Fitting a minibinder to a Roseivirga response regulatory domain

A site that mixes greasy side chains with loop backbone poses a chemical problem: a binder has to cover the nonpolar surface without stranding polar groups away from water. The target here, a response regulatory domain-containing protein from Roseivirga, presented such a site to the third and fourth helices of a 94-residue minibinder. All structures and binding effects were predicted by computer, and none was measured.

Target sequence: MLIGKQTPLNDTLLEALKIFMPNARLVSPRSFLAPDFMTGHSSAVVFVNLTDLTNEESDILTKLRTQFPGVKIVGMHTFMVPQMKDQILNRGFDAYLSFFDFSDDIEEVLESFGVYS

Starting binder sequence: SLKIELADKIIDKAFKLKPEEIDEFAEKETAKFLESLKDDENKEGNKKIAALLLDILQTVKNERLMLGNPSEEVRENLKKEVKKGARKIIRANS

Modelled complex:
């Protein structure tokens, strides 16, 4: 699952993600936080586009931790900002990636989670 | 290439703007970018490039707001990453 706005960049990212996770879906932050969001769709890894968030990050993390037990959560920026990596990991993300470095880095991240498909 | 040179100039200008000025700039400059390519045969690819470039510029606004008042080094590194990303999009759709 990719949590982010419905944008051309996120449509492109979803296509790249589907190479590794064919069933990946793009879900807006609002739709993910909706009370009727279907939690029966378990996902081993969830990607969150942090660039698309204003105030939803904490609620998204709380919902993922309580309703998706054992999920690995990847925080993403569109463009890599290395200076924020430690801060992002300390906020509770299991990894930090950028959109434009996704193809180079994603396999190593998935292998570290033990969920490479 | 002309598309890459145009995009590099647009990105340079965007980084001289205040974040709140970027939305209007992005709409105007991506429209100019597409108009300057009106004689190019790859109409569909150029439309995709323009849409993605608009989204890139709106993303630049958001990432700059998240960083607050970063050092010159961090800002220059972000600009380099944005240009690299725009070049990838242009090459993939040319």
């Amino acid at each position: 699952m990719l949590i982010g706005k419905q944008t051309p960049l996120n449509d492109t990212l979803l296509e790249a993600l589907k190479i590794f996770m064919p069933n990946a879906r793009l879900v807006s932050p609002r739709s993910f936080l909706a009370p009727d969001f279907m939690t029966g769709h378990s996902s081993a890894v969830v990607f969150v586009n942090l660039t698309d968030l204003t105030n939803e990050e904490s609620d998204i993390l709380t919902k993922l931790r309580t309703q998706f037990p054992g999920v690995k959560i990847v925080g993403m920026h569109t463009f890599m900002v290395p200076q924020m990596k430690d801060q992002i990991l300390n906020r509770g993300f299991d990894a930090y990636l950028s959109f434009f470095d996704f193809s180079d880095d994603i396999e190593e991240v998935l292998e570290s989670f033990g969920v490479y498909s | 290439s002309l598309k890459i040179e145009l995009a590099d100039k647009i990105i340079d200008k965007a980084f001289k703007l205040k974040p709140e000025e970027i939305d209007e700039f992005a709409e105007k400059e991506t429209a100019k970018f597409l108009e300057s390519l009106k004689d190019d045969e790859n109409k569909e690819g150029n439309k995709k490039i323009a849409a993605l470039l608009l989204d890139i510029l709106q993303t630049v606004k958001n990432e700059r707001l998240m960083l607050g008042n970063p050092s010159e080094e961090v800002r220059e590194n972000l600009k380099k990453e944005v240009k690299k990303g725009a070049r990838k999009i242009i090459r993939a759709n040319s």

Every edit was made to the binder, on the running best, which was initially the starting design.

Round 1 combined Asp55Pro, Ile56Val and Glu63Lys. Asp55 had hydrogen-bonded to target Thr7 and the Leu9 backbone, Ile56 had touched target Leu9, Phe79 and Phe100, and Glu63 had bonded to target Thr51 and the Thr78 and Phe79 backbone. Following these edits, the complex showed greatly impaired predicted binding. No reliable pose emerged, so new contacts were unknown. Proline can disrupt a helix, and lysine cannot accept hydrogen bonds as glutamate does.

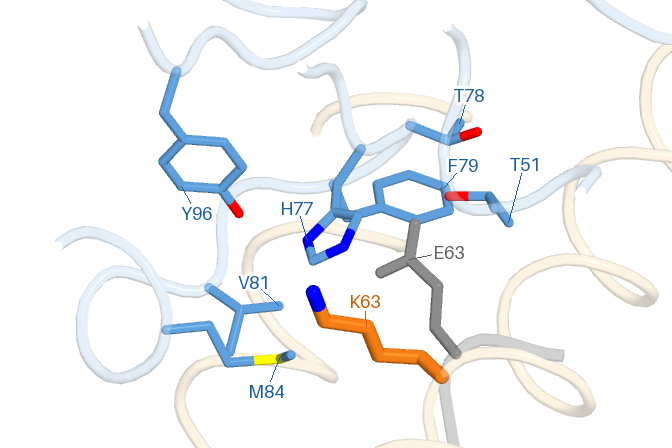
Glu63Lys, overlaid on the earlier pose near target Thr51, Thr78 and Phe79, with the old side chain gray, the new one orange and target residues blue. In every panel, a dashed line is a polar contact in that particular model; only those that persist from model to model count as bonds in the text.

Round 2 tried Leu52Asn, Asp55Ala and Met66Phe. Leu52 and Asp55 had rested on target Pro8 and Leu9, and Met66 on target His77. The variant was predicted to be a worse binder than the running best. Its placement was uncertain, but alanine could not have kept the aspartate's hydrogen bonds.

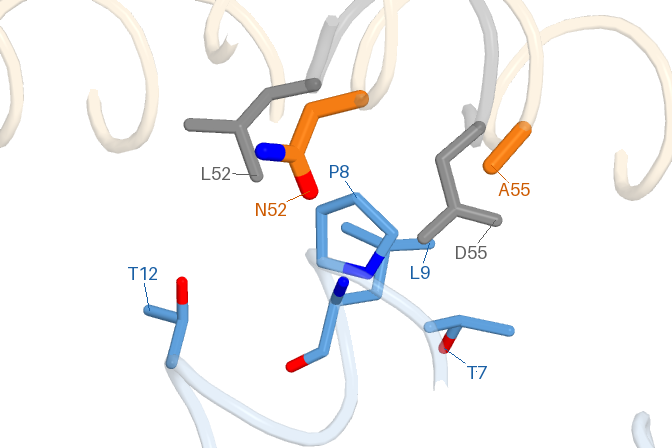
Leu52Asn and Asp55Ala beside target Thr7, Pro8 and Leu9.

Round 3 made Ala51Val, Leu52Ile and Lys84Gly. Ala51 had grazed target Pro8, Leu52 had covered Pro8 and Leu9, and Lys84 had formed a salt bridge with target Asp101. Built from the running best, this variant was modelled as much the weaker binder. It had no dependable pose. Glycine removed the pairing charge and may have loosened the helix.

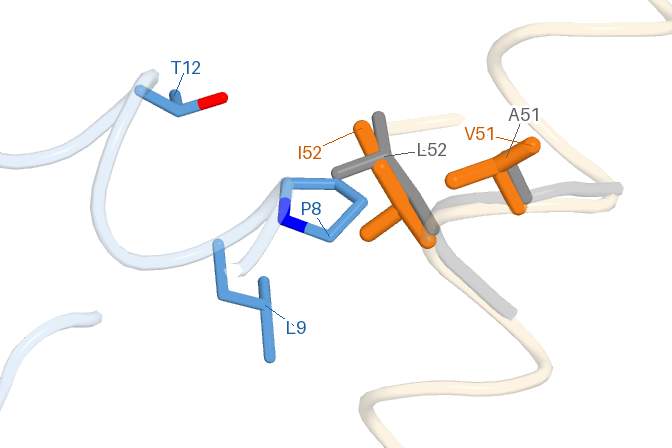
Leu52Ile and Ala51Val, overlaid on the earlier pose near target Pro8 and Leu9.

Round 4 paired Met66Asn with Glu81Met. Met66 had touched target His77, while Glu81 had lain against target Phe79, near the like-charged Asp101. Basically, the pair pushed predicted binding sharply downward. With no trustworthy pose, the cause stayed unclear, but removing an apparent charge clash was not enough.

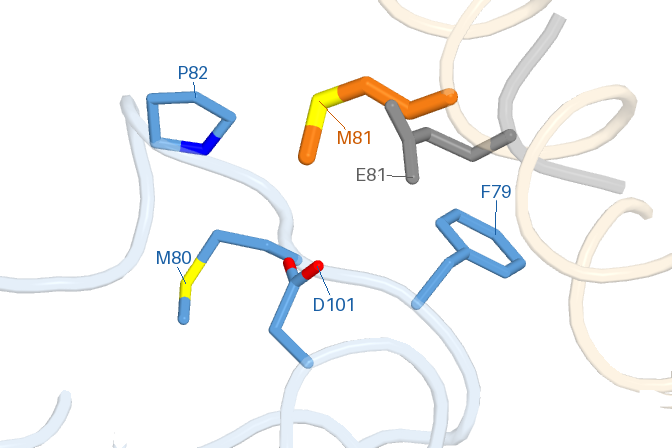
Glu81Met near target Phe79, Met80 and Asp101.

Round 5 introduced Asp55Ile and Ile89Leu. Asp55 had bonded to target Thr7 and Leu9, and Ile89 had touched target Phe100. With this variant, binding was expected to decrease relative to the running best. The pose was unresolved, though isoleucine would have offered those polar groups no partner.

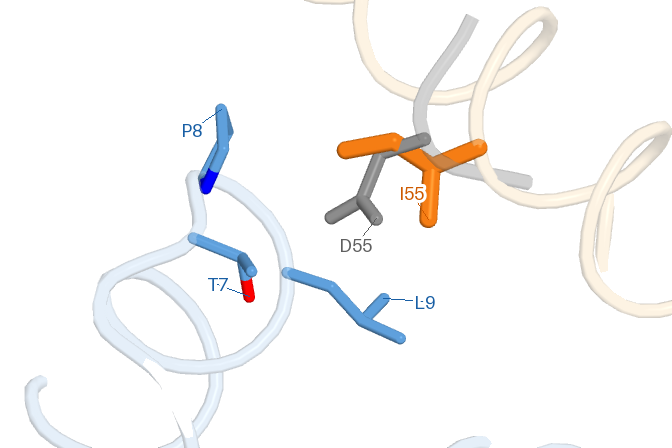
Asp55Ile beside target Thr7, Pro8 and Leu9.

Round 6 tested Glu63Ser and Lys84Ala. Glu63 had reached target Thr51 and the Thr78 and Phe79 backbone, and Lys84 had paired with target Asp101. Following the edits, modelled binding was severely impaired. No clear arrangement appeared, and both replacements were probably too short to reach the old partners.

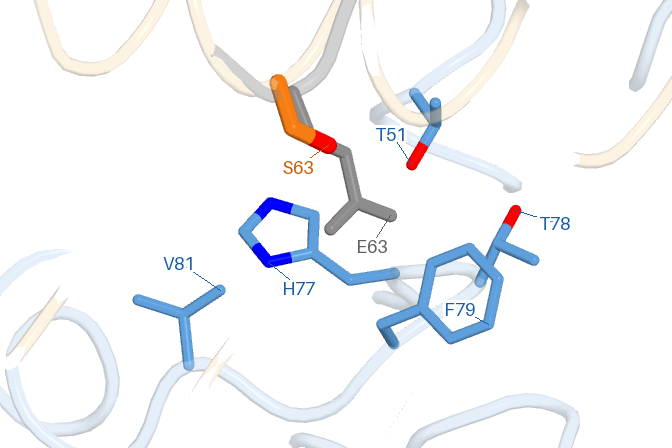
Glu63Ser, overlaid on the earlier pose near target Thr51, Thr78 and Phe79.

Round 7 joined Ala51Val, Leu52Ala and Ile89Leu. Ala51 had brushed target Pro8, Leu52 had lain over Pro8 and Leu9, and Ile89 had met target Phe100. This variant was a far worse predicted binder than the running best. It could not be placed reliably; alanine may have left Pro8 and Leu9 uncovered.

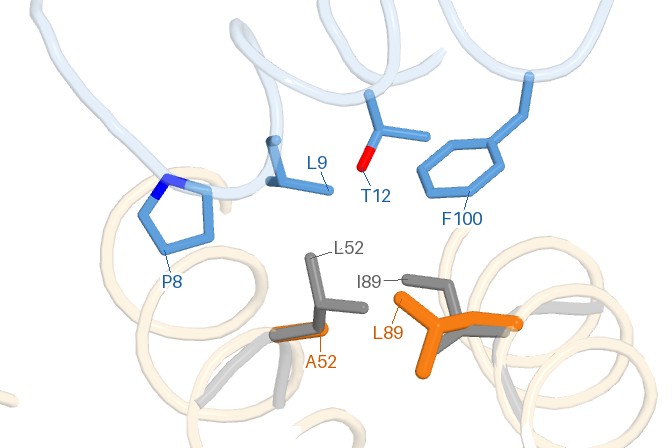
Ile89Leu and Leu52Ala, overlaid on the earlier pose near target Phe100, Pro8 and Leu9.

Round 8 brought Leu52Ser, Ile56Lys and Val82Ile. Leu52 had contacted target Pro8 and Leu9, Ile56 had sat among target Leu9, Phe79 and Phe100, and Val82 had touched Phe79. The variant was computed to be the weaker binder by a wide margin. Its pose was doubtful, and burying lysine's charge among nonpolar groups would likely have been costly.

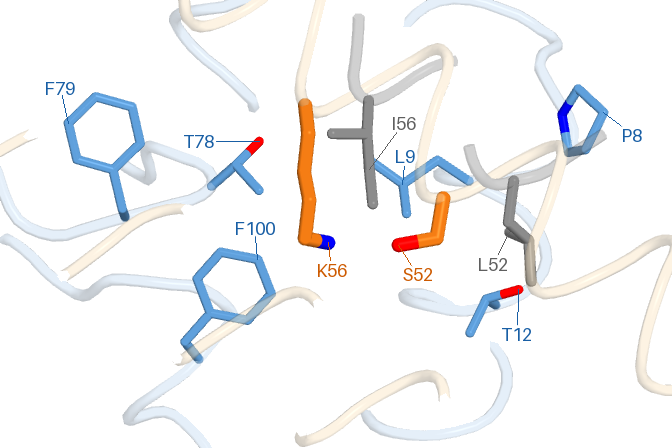
Ile56Lys and Leu52Ser near target Pro8, Leu9, Phe79 and Phe100.

Round 9 combined Thr59Leu, Glu63Arg and Glu81Leu. All three original residues had touched target Phe79, with Thr59 and Glu63 also meeting target Thr51 and Thr78. Together the edits pushed predicted binding downward. No firm pose resulted, but the larger leucine at 59 and arginine at 63 may have crowded the loop.

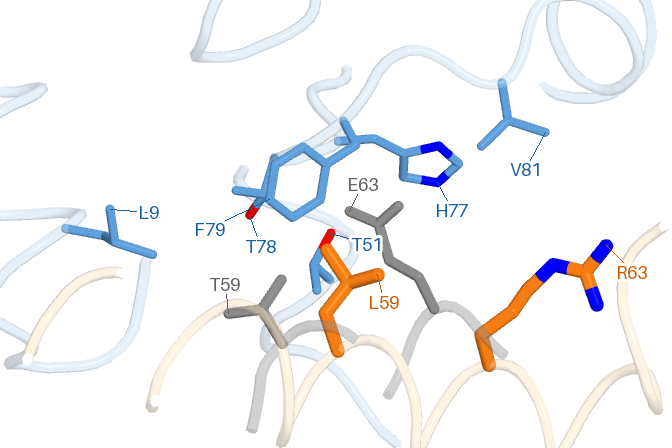
Thr59Leu and Glu63Arg, overlaid on the earlier pose near target Thr51, Thr78 and Phe79.

Round 10 made Asp55His and Thr59Leu. Asp55 had bonded to target Thr7 and Leu9, and Thr59 had nestled against target Thr51, Thr78 and Phe79. Binding was expected to fall far below that of the running best. The docking was uncertain, and added bulk at either position could have been responsible.

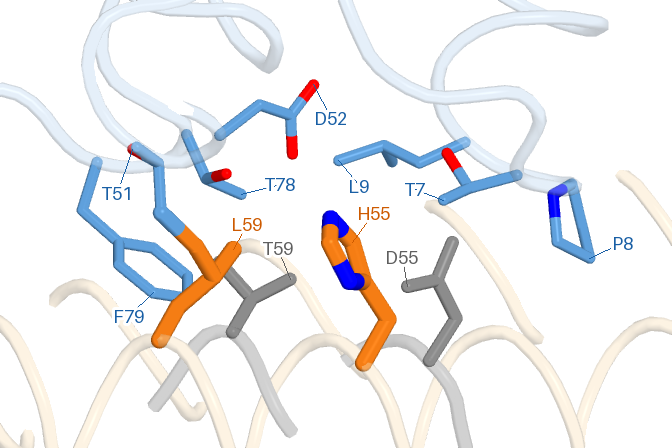
Thr59Leu and Asp55His near target Thr7, Leu9, Thr78 and Phe79.

Round 11 tried Asp55Met, Val74Asn and Val82Met. Asp55 had engaged target Thr7, Pro8 and Leu9, Val74 had touched target Gln83, and Val82 target Phe79. Following these edits, predicted binding was greatly impaired. No credible pose was found. Losing the aspartate's hydrogen bonds was one possible cause, and reshaping the fourth helix's surface was another.

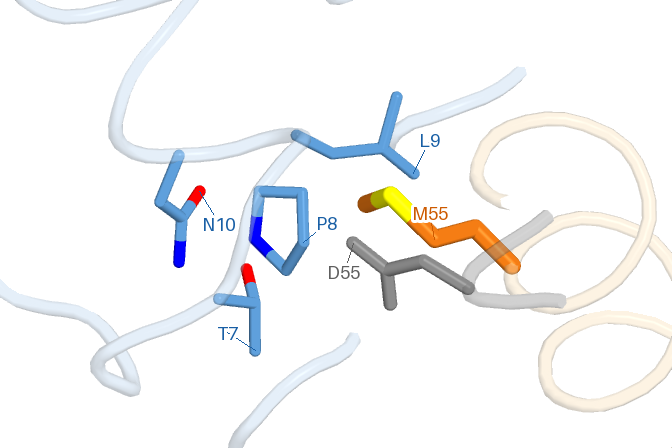
Asp55Met, overlaid on the earlier pose near target Thr7, Pro8 and Leu9.

Round 12 tested Glu81Asp, Gly85Ala and Ile89His. Glu81 had leaned on target Phe79, Gly85 had skimmed Phe79 and Phe100, and Ile89 had rested on Phe100. The variant was modelled as a much worse binder than the running best. Its position was unsettled. The target's rings may have needed the room glycine left, or a nonpolar neighbor at 89.

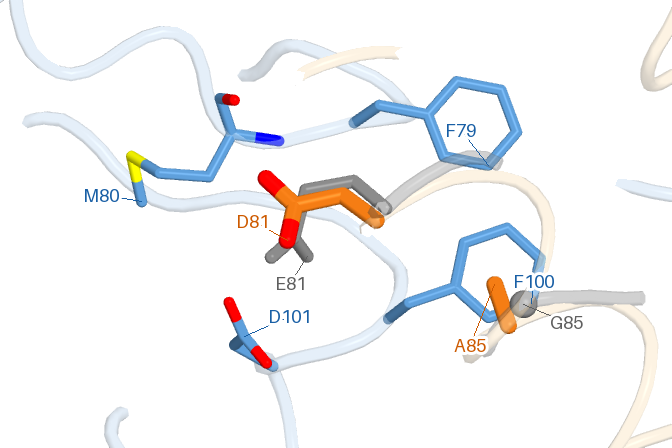
Glu81Asp and Gly85Ala near target Phe79, Phe100 and Asp101.

Round 13 paired Glu63Gln with Met66Gln. Glu63 had bonded to target Thr51 and the Thr78 and Phe79 backbone, and Met66 had touched target His77. This variant was predicted to be the stronger binder, and became the running best. Gln63 still packed on Thr51 and Phe79 and kept the Phe79 backbone bond, while Gln66 bonded to the backbone of target Leu50, Thr51 and Leu53. Neutral amides both donate and accept hydrogen bonds, which probably suited these loops, although neither edit was tested alone.

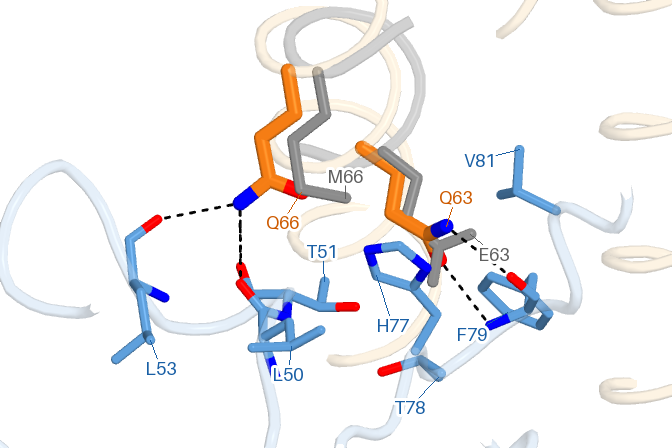
Glu63Gln and Met66Gln among target Leu50, Thr51, Leu53, His77 and Phe79.

Round 14 introduced Asp55Glu, Gln63Leu and Gln66Glu. Asp55 had bonded to the target backbone at Leu9, Gln63 at Phe79, and Gln66 at Leu50, Thr51 and Leu53. Basically, the edits drove computed binding downward. Glu55 kept its bond and added one to target Thr7, Leu63 only packed on target His77 and Phe79, and Glu66 turned to target His77 and Met84. Binder Lys88 also lost a salt bridge to target Asp101. Giving up the glutamines' backbone bonds likely outweighed the gains.

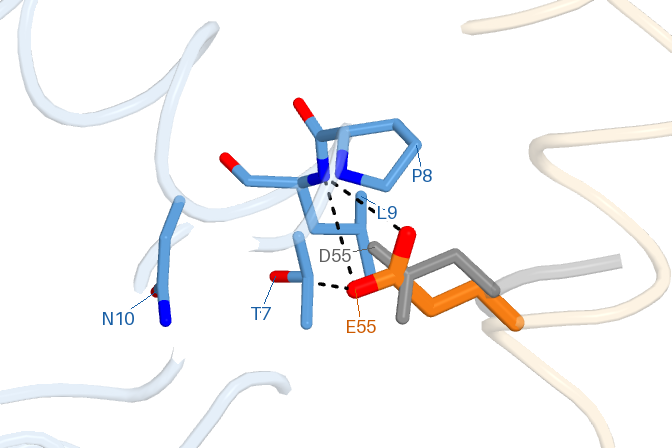
Asp55Glu beside target Thr7, Pro8 and Leu9.

Round 15 combined Leu52His, Thr59Ser and Lys84Arg. Leu52 had covered target Pro8 and Leu9, Thr59 had touched target Thr78 and Phe79, and Lys84 had paired with target Asp101. Binding was expected to increase greatly, and this variant became the running best. His52 kept the packing and bonded to target Thr12, Ser59 bonded to Thr78, and Arg84 preserved the salt bridge. Binder Ile56 gained contact with target Phe100 and binder Asn62 bonded to the target's Thr51 backbone, while Gln66 lost that bond and Lys88 its salt bridge. Adding hydrogen bonds without sacrificing packing plausibly explained the gain, but the credit could not be divided.

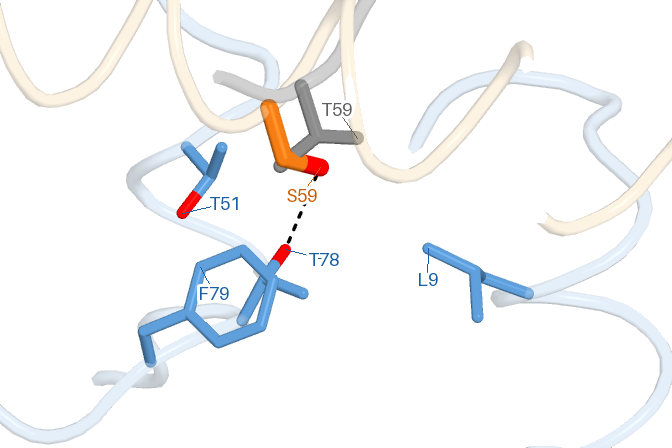
Thr59Ser near target Thr51, Thr78 and Phe79.

Round 16 made Asp55Thr, Ile56His and Glu81Phe. Asp55 had bonded to target Thr7 and Leu9, Ile56 had touched target Phe79 and Phe100, and Glu81 had touched Phe79. Following the edits, the modelled complex showed severely impaired binding. No convincing pose remained; new rings on either side of Phe79 may have crowded it.

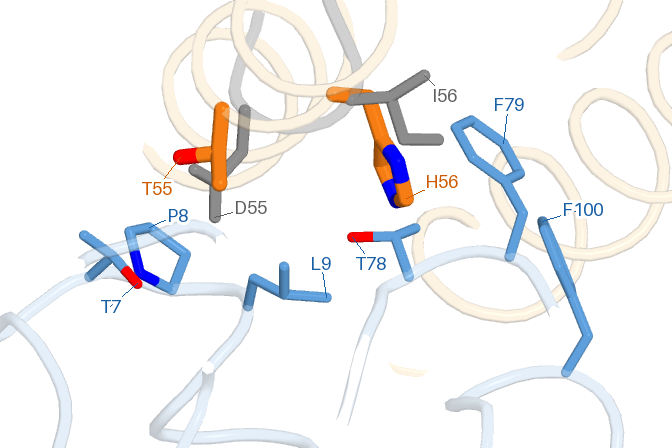
Asp55Thr and Ile56His near target Thr7, Leu9, Phe79 and Phe100.

Round 17 tried Asp55Ser, Gln63Met and Glu81Asp. Asp55 had bonded to target Thr7 and Leu9, Gln63 to the target's Thr78 and Phe79 backbone, and Glu81 had packed on Phe79. The variant was a worse predicted binder than the running best. Ser55 and Met63 retained some packing but no hydrogen bonds, while Asp81 traded Phe79 for a bond to the target's Met80 backbone. Packing alone apparently could not replace the polar contacts at 55 and 63.

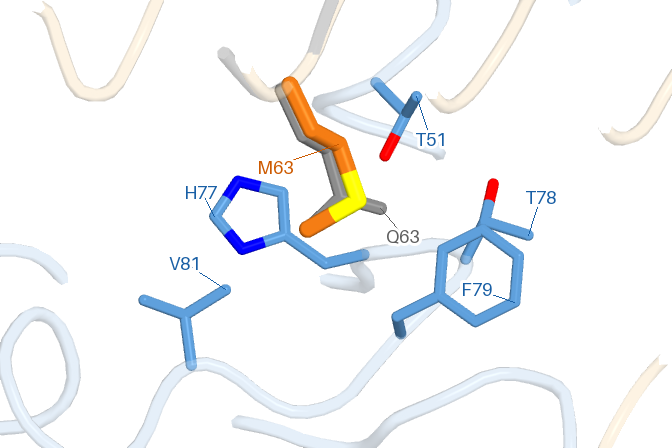
Gln63Met near target Thr51, His77, Thr78 and Phe79.

Round 18 tested Glu20Lys, Lys43Pro and Val60Ala. Glu20 and Lys43 had made no lasting target contact, and Val60 had only grazed target Phe79. This variant was computed to be the stronger binder, and became the running best. Lys20 and Pro43 stayed clear of the target, Ala60 still grazed Phe79, and binder Ser59 lost its contact with that ring. The contacts did not explain the improvement.

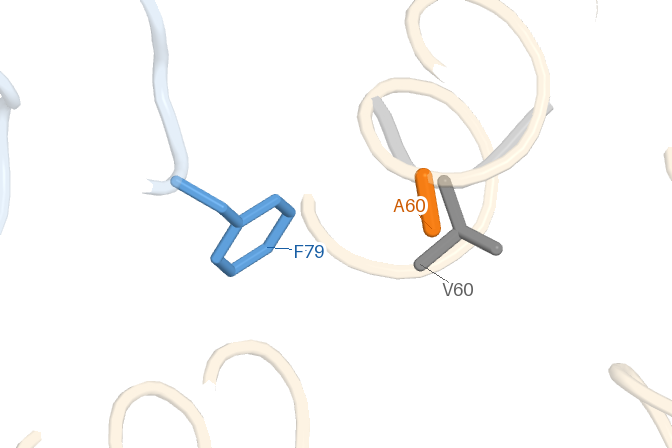
Val60Ala beside target Phe79.

That variant was the overall best, carrying the edits of rounds 13, 15 and 18. It had a confidently modelled interface and was predicted to bind far better than the start.

Final binder sequence: SLKIELADKIIDKAFKLKPKEIDEFAEKETAKFLESLKDDENPEGNKKIAAHLLDILQSAKNQRLQLGNPSEEVRENLKKEVKRGARKIIRANS

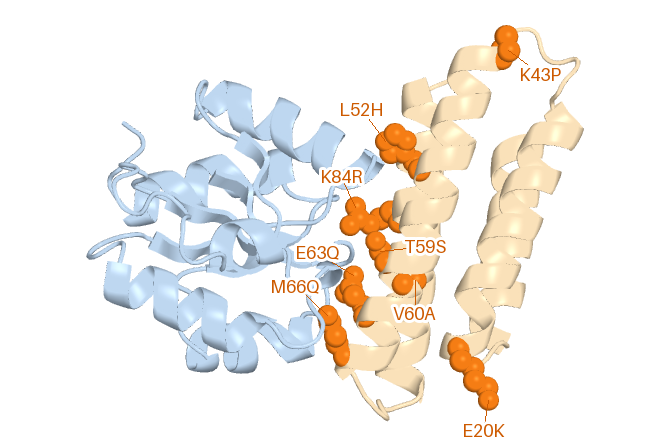
The whole final complex, with the target pale blue, the binder pale orange and side chains differing from the start as orange spheres.

For this target, the predictions favored nonpolar packing interleaved with well-placed hydrogen bonds, though grouped edits left each position's share uncertain. Binder Ile56, Leu78, Val82 and Ile89 covered target Phe79 and Phe100, with Leu67 and Val74 meeting target Met84 and Gln83. Near the target's N-terminus, the preferred residues were histidine at binder position 52, which both packed and bonded, and aspartate at 55. Along the target loops, they were a small serine at 59, asparagine at 62, and long neutral glutamines at 63 and 66. Opposite target Asp101, a positive charge at binder position 84 was favored.

The predictions argued against replacing Asp55, putting charge or a ring at 56, enlarging 59, making 63 positive or nonpolar, and stripping the charge from 84. Even Glu81, despite lying near a like charge, was replaced only in variants predicted to bind worse.